Nanobody variants against an EssD-like domain protein

The target was a type VII secretion system EssD-like domain-containing protein from Pseudomonadota: MGLSDSGLHAKYRHNENGSLKSATAKIRTEDLGKGTSTNSSSRIFARNLGCEGDDAGHAIGNRLGGSGGKSNVFPQAPSVNRGEFRDFEGDVAESVKRGSNVIVRVVPQYDEGSTRPHSILYQARVDGSTESRIFLNPCSCNC

The starting nanobody, numbered sequentially along its chain: EVQLVESGGGVVQPGGSLRLSCVASRIISRLFIIAWYRQTPGNQRDWLATIDNDDKTYYADSVKGRFTVSRDNAKNTVYLQMNSLRPEDTALYYCRDLADDYWGQGTLVTVSS

Folding the sequences together gives this model.
Amino acid sequence: MGLSDSGLHAKYRHNENGSLKSATAKIRTEDLGKGTSTNSSSRIFARNLGCEGDDAGHAIGNRLGGSGGKSNVFPQAPSVNRGEFRDFEGDVAESVKRGSNVIVRVVPQYDEGSTRPHSILYQARVDGSTESRIFLNPCSCNC
Amino acid sequence: EVQLVESGGGVVQPGGSLRLSCVASRIISRLFIIAWYRQTPGNQRDWLATIDNDDKTYYADSVKGRFTVSRDNAKNTVYLQMNSLRPEDTALYYCRDLADDYWGQGTLVTVSS
């Protein structure tokens, strides 16, 4: 019966260098709105993997029940594109609210050996039909 | 699994052009999200370009303006057009299906006099 703070049943994989390789979760109605904010530990973790101007971005969104802890964050540019990412998470949340069977998979994309992703692959499987999106992660630092 | 096949590599002079092709080996699948990478011997593979399922394109800074990725859905093929080639573009070029995480076997491009 041991549940996390968020209660979300998620799987995280990390590369040997500590960067997030993938995050996968089934999103249930009871998960919505139960995520947690990032903390100083997770923000430092993300900044060490990325660059000075990066935020600690949730892989599985806060709105979807995602944790703000180190397992679920990646270095993310302060966002000119945050609207699109948030909008897509909102669409996922709406599918969950309607009772759809929803699985999300978030896969940061890296140059080999790098700890900062250049883009994020986001897959949402809704009742057996999968939608895939790419979100750029432009570097505002000297990358 | 080998589900992608690159072709079009060869020897070209500096300043020249080549077009690489990435073809899916399965006739029932479309290429949805395809990325191009390159690798010199003994080094890591670096990302170059991505084309998504809506034909939006994304480029690494090192190749912007010189390389163009495109798709021909009728042929289930993704292309990498490489212009203004330089000796430092010499590498093994790979395509990768990001949705299913499949890699091709690579095609060699050599830029030399």

All structures and outcomes here were computed rather than measured, so every statement about binding is a prediction.

The first mutant was Ala99→Glu, in the nanobody's CDR3, where alanine had only grazed the target's Arg105, Leu121 and Gln123. The model expected binding to fall, so the starting design remained the parent sequence. The glutamate hydrogen-bonded to Gln123 and, through its backbone, to Arg105, but the binder's Lys56 now lay near the like-charged target Arg133. The new bonds may not have repaid the cost of desolvating a carboxylate.

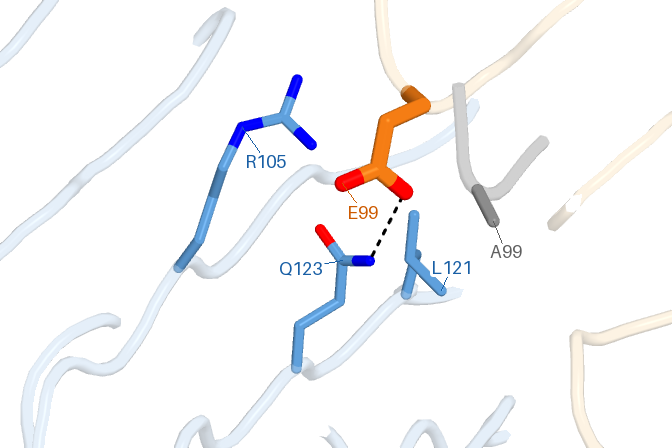
Ala99→Glu beside Arg105, Leu121 and Gln123, with the old side chain gray, the new one orange and target residues blue. The close-ups each come from a single predicted structure, whose polar contacts are dashed; the text counts only contacts that most of the models share.

Next came Ile33→Gln + Asp52→Trp + Arg96→Val + Leu98→Gly, spanning all three CDRs. Ile33 had rested against target Ser132 and Ile134, Asp52 had brushed Ile134, and Arg96 and, more closely, Leu98 had met Gln109. Predicted engagement waned sharply. No reliable pose emerged; losing two aliphatic contact residues was a plausible cause, though no replacement could be singled out.

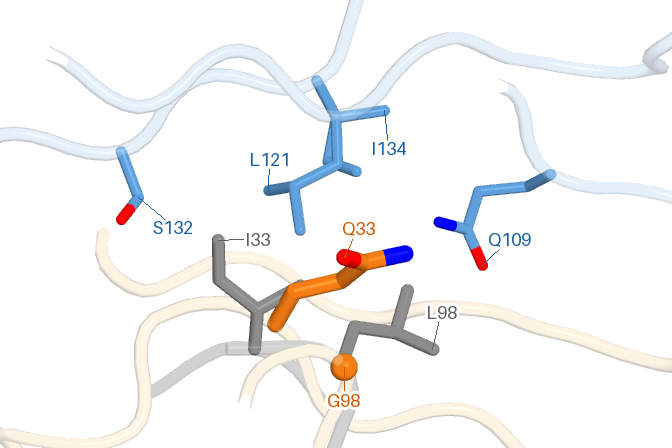
Ile33→Gln and Leu98→Gly laid onto the parent's pose, near target Gln109, Leu121, Ser132 and Ile134.

Ile33→Thr + Asp52→Leu + Tyr58→Trp + Ala99→Asn revisited three of those sites and added CDR2's Tyr58, which lay against target Ile134 and Leu136. The modelled complex seemed far more loosely bound. Its placement was uncertain, perhaps because three neighbors of Ile134 had changed shape at once.

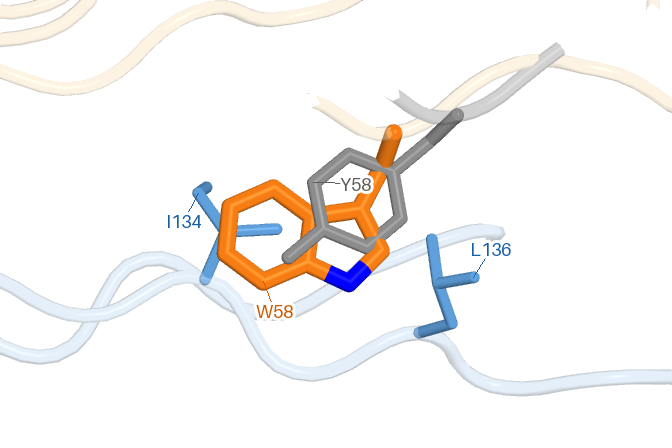
Tyr58→Trp with target Ile134 and Leu136.

Asp54→Lys reversed the charge of a CDR2 residue with no steady target contact. The model expected binding to rise substantially, and this became the parent sequence. Lys54 formed a salt bridge with target Glu131, while framework Asp46 settled against target Asp111. A long, positive side chain presumably suited an acidic spot that offered aspartate nothing.

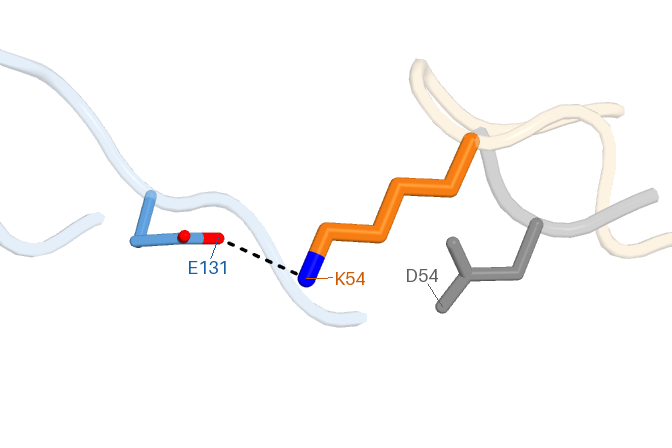
Asp54→Lys with target Glu131.

Asn53→Ser shortened the adjacent residue, which touched target Ser132 only lightly. Computed engagement dropped steeply. Serine kept that light touch, but the Lys54 salt bridge and the Asp46 contact disappeared, suggesting that asparagine helped hold the loop where lysine could reach Glu131.

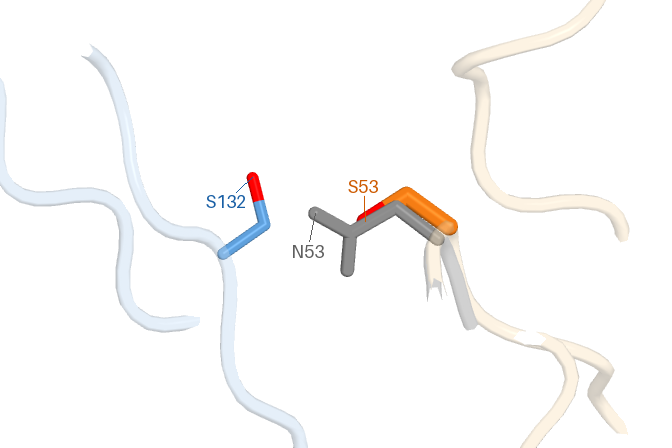
Asn53→Ser with target Ser132.

In Leu31→Val + Tyr58→Asn + Leu98→Phe + Ala99→Asn, the outgoing residues had respectively skimmed target Thr130, covered Ile134 and Leu136, leaned on Gln109, and made a backbone hydrogen bond to Arg105. The complex was predicted to be much looser. The model could not place this mutant with confidence, and the replacements could not be judged separately.

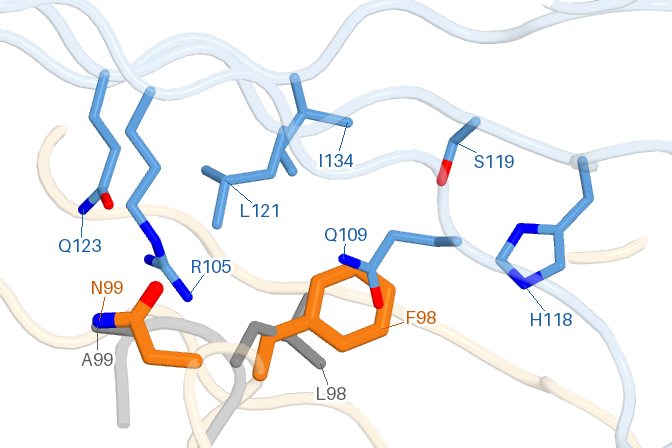
Leu98→Phe and Ala99→Asn laid onto the parent's pose, near target Arg105, Gln109, Leu121 and Gln123.

Thr50→Lys altered a CDR2 residue that sat against target Ile134. Binding was expected to fall a long way. No dependable pose was found, probably because a long, charged side chain fitted poorly beside that nonpolar residue.

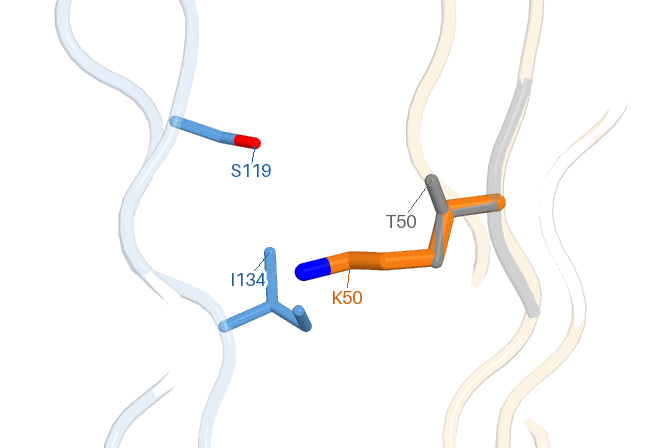
Thr50→Lys laid onto the parent's pose, near target Ser119 and Ile134.

Tyr58→Ile exchanged the ring over target Ile134 and Leu136 for a branched aliphatic group. Predicted engagement intensified, and the mutant became the parent sequence. Isoleucine kept both contacts. The binder's Ile33 gained contact with Ser132, and its Asp52 met Arg133 and hydrogen-bonded to the Ile134 backbone, while framework Arg45 and Asp46 lost some contacts with Glu112 and Asp111. The smaller hydrophobe may have let the CDRs sit closer to the target strand.

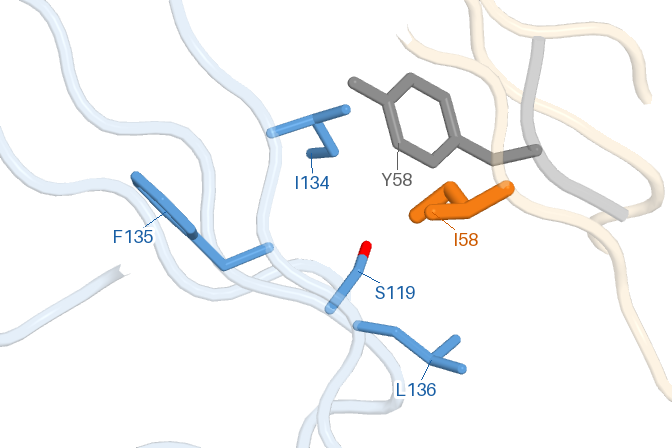
Tyr58→Ile with target Ser119, Ile134, Phe135 and Leu136.

Leu98→Ile moved the branch point of the CDR3 side chain resting on target Gln109. The modelled complex seemed about as tightly bound, and the parent was kept. Ile98 additionally reached Leu121, and the binder's Arg96 and Ala99 hydrogen-bonded to Gln109 and Arg105 respectively. Asn53, however, lost a backbone bond with Ser132, which may have offset the gains.

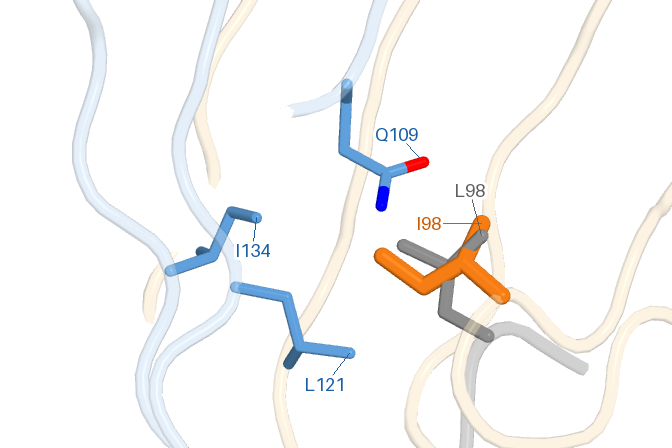
Leu98→Ile with target Gln109, Leu121 and Ile134.

Ile33→Phe enlarged the CDR1 residue nestled among target Leu121, Ser132 and Ile134. The model expected binding to fall heavily. It gave no trustworthy pose; the space probably could not accommodate a rigid ring, however hydrophobic.

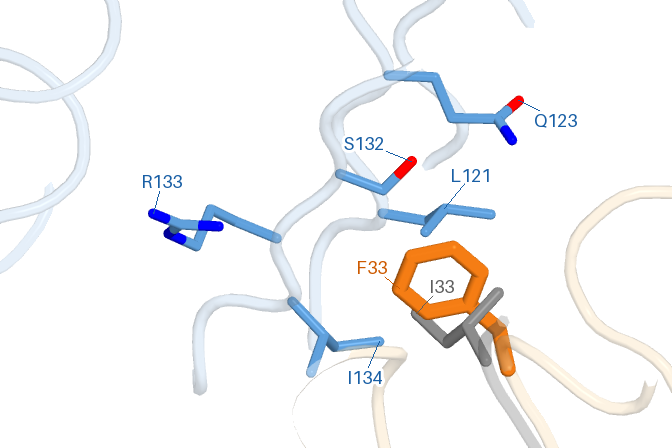
Ile33→Phe with target Leu121, Gln123, Ser132, Arg133 and Ile134.

Phe32→Leu + Thr57→Pro + Ile58→Tyr + Leu98→Ile combined two sites lacking steady target contact with the residue on Ile134 and Leu136 and the one on Gln109. Computed engagement strengthened, and all four replacements entered the parent sequence. Leu32 and Pro57 still made no steady contact, Tyr58 covered the same pair, and Ile98 added Leu121. Framework Tyr37 hydrogen-bonded to the target's Tyr110 backbone and Arg45 regained its fuller hold on Glu112, while Ile33, Thr50 and Asp52 each lost a contact. Altered loop conformation may have contributed, but the credit could not be divided from this mutant alone.

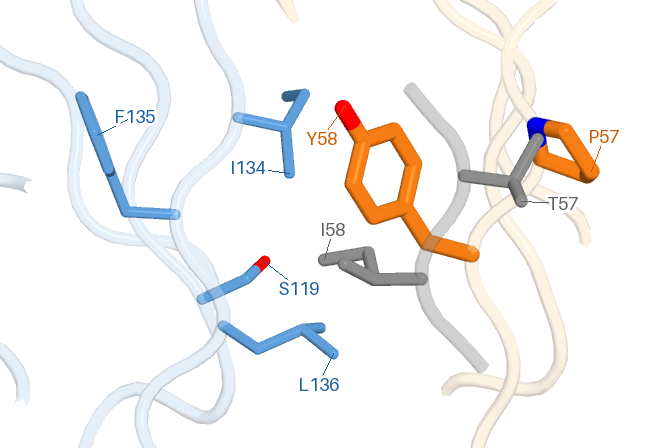
Ile58→Tyr and Thr57→Pro with target Ser119, Ile134, Phe135 and Leu136.

Tyr58→Asn, this time alone, put a short amide where the ring had covered target Ile134 and Leu136. The complex seemed far more loosely bound in the prediction. No convincing pose remained, consistent with this patch needing a nonpolar partner.

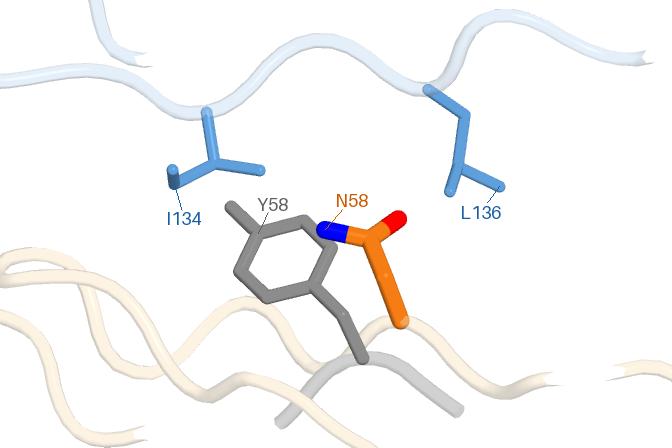
Tyr58→Asn with target Ile134 and Leu136.

Ile98→Leu reverted the residue touching target Gln109 and Leu121. Binding was expected to fall. Leucine kept Gln109 but lost Leu121, although the binder's Thr50 recovered its contact with Ile134. Isoleucine thus mattered in this parent despite being neutral earlier, so the value of reaching Leu121 apparently depended on the surrounding sequence.

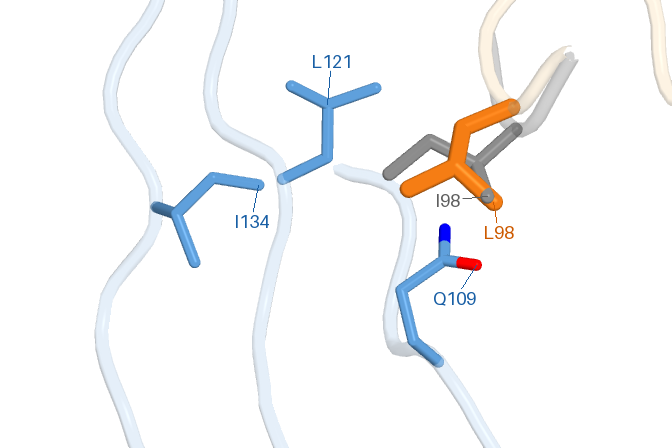
Ile98→Leu with target Gln109, Leu121 and Ile134.

Ala99→Phe added a ring to the residue whose backbone bonded to target Arg105. Predicted engagement waned markedly. Phenylalanine touched Arg105, Val107, Leu121 and Gln123, but the hydrogen bond was gone. Its bulk may have displaced the loop, making the broader contact a poor trade.

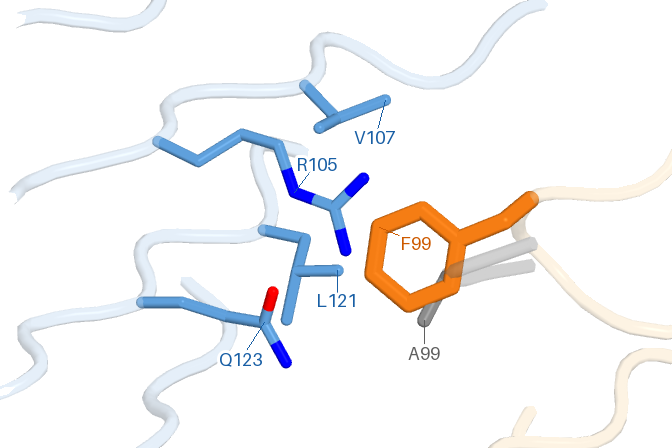
Ala99→Phe with target Arg105, Val107, Leu121 and Gln123.

Arg96→Lys conserved the charge of a CDR3 residue that only grazed target Gln109. The modelled complex seemed about as tight, and the parent stood. Lysine was equally peripheral, and a new hydrogen bond from the binder's Tyr37 to target His118 brought no evident benefit.

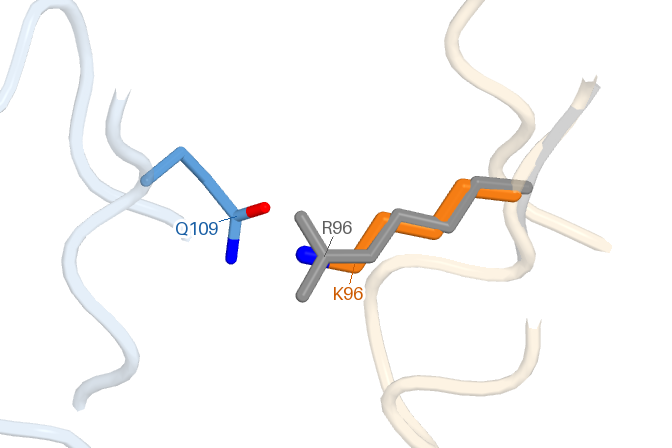
Arg96→Lys with target Gln109.

Tyr58→Lys placed a flexible, charged chain at the site facing target Ile134 and Leu136. The model expected binding to fall sharply. Lysine still touched both, so the contacts alone did not explain the loss; an amine beside nonpolar side chains was the likely liability.

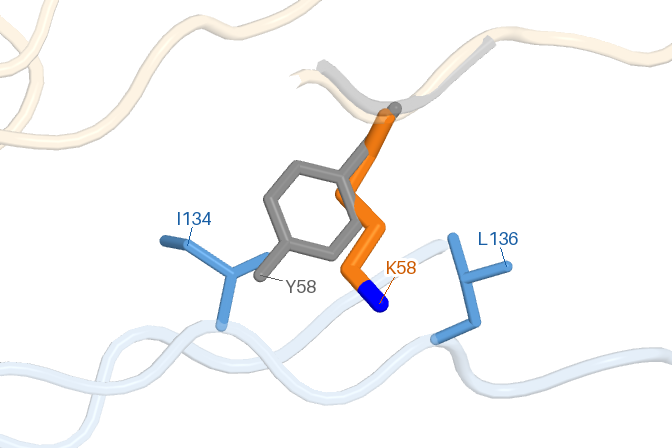
Tyr58→Lys with target Ile134 and Leu136.

Ile28→Thr + Leu31→Ile + Lys54→Asn + Ala99→Glu changed two CDR1 residues without steady contacts, the partner of target Glu131, and the residue bonded to Arg105. Computed engagement persisted essentially unchanged, and the parent was retained. The CDR1 sites stayed uninvolved and the salt bridge vanished, while Glu99 kept the backbone bond and added a hydrogen bond to Gln123. Compensation was possible, but glutamate alone had been unfavorable earlier, and the contacts left the result unexplained.

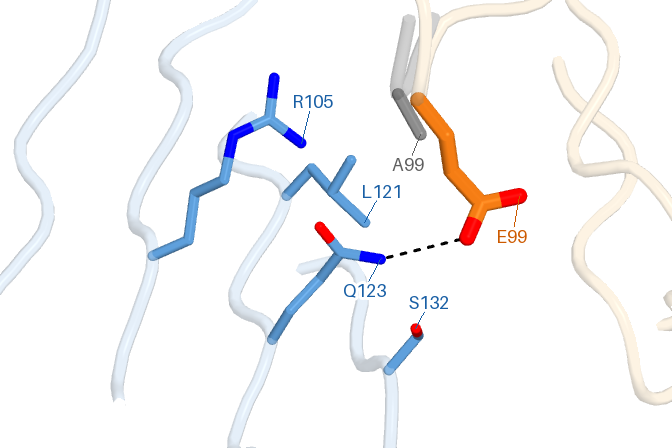
Ala99→Glu with target Arg105, Leu121, Gln123 and Ser132.

Arg96→His put an imidazole at the position that brushed target Gln109. The predicted complex seemed just as tightly bound, and the parent again stayed. Histidine made similarly faint contact and the Tyr37 bond to target His118 reappeared, suggesting that little depended on this side chain.

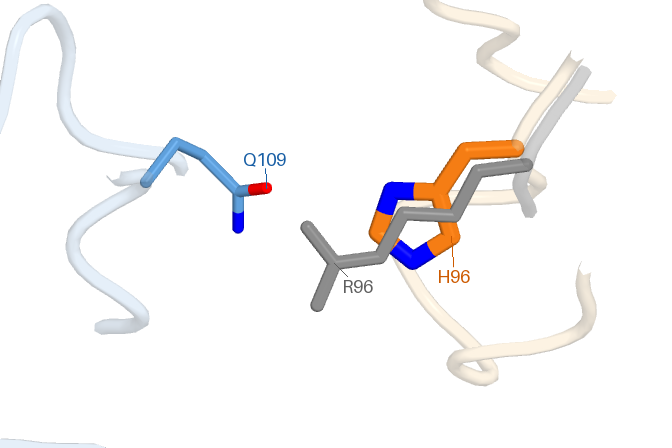
Arg96→His with target Gln109.

The best design overall carried Phe32→Leu + Asp54→Lys + Thr57→Pro + Leu98→Ile, with tyrosine restored at position 58. It had a confidently modelled interface and was predicted to bind far better than the start: EVQLVESGGGVVQPGGSLRLSCVASRIISRLLIIAWYRQTPGNQRDWLATIDNKDKPYYADSVKGRFTVSRDNAKNTVYLQMNSLRPEDTALYYCRDIADDYWGQGTLVTVSS

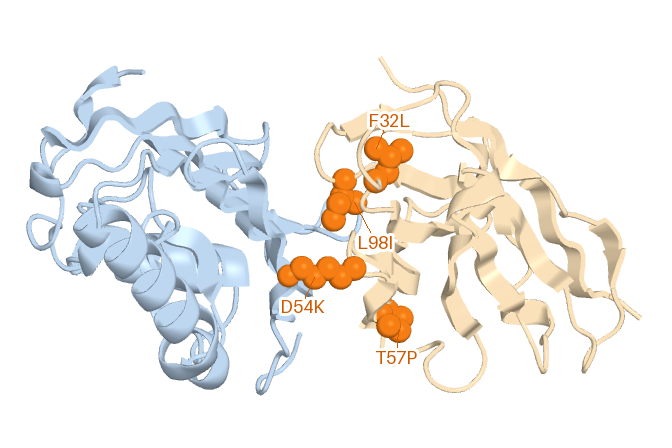
The final complex, with the target pale blue, the binder pale orange and side chains differing from the start as orange spheres.

For this target, the predictions favored a hydrophobic residue at binder position 58, tyrosine or isoleucine, over Ile134 and Leu136; isoleucine at 98, spanning Gln109 and Leu121; and a small alanine at 99, its backbone bonded to Arg105. Lysine at 54, facing Glu131, was much preferred to aspartate, although asparagine passed in one combination. The framework also carried the modelled interface, with Tyr37, Gln44, Arg45 and Trp47 holding the target loop from Tyr110 to Glu112 and Trp47 also meeting His118, though these were never varied. Position 96 tolerated arginine, lysine or histidine. The predictions argued against phenylalanine at 33 or 99, lysine at 50, serine in place of Asn53, and asparagine or lysine at 58.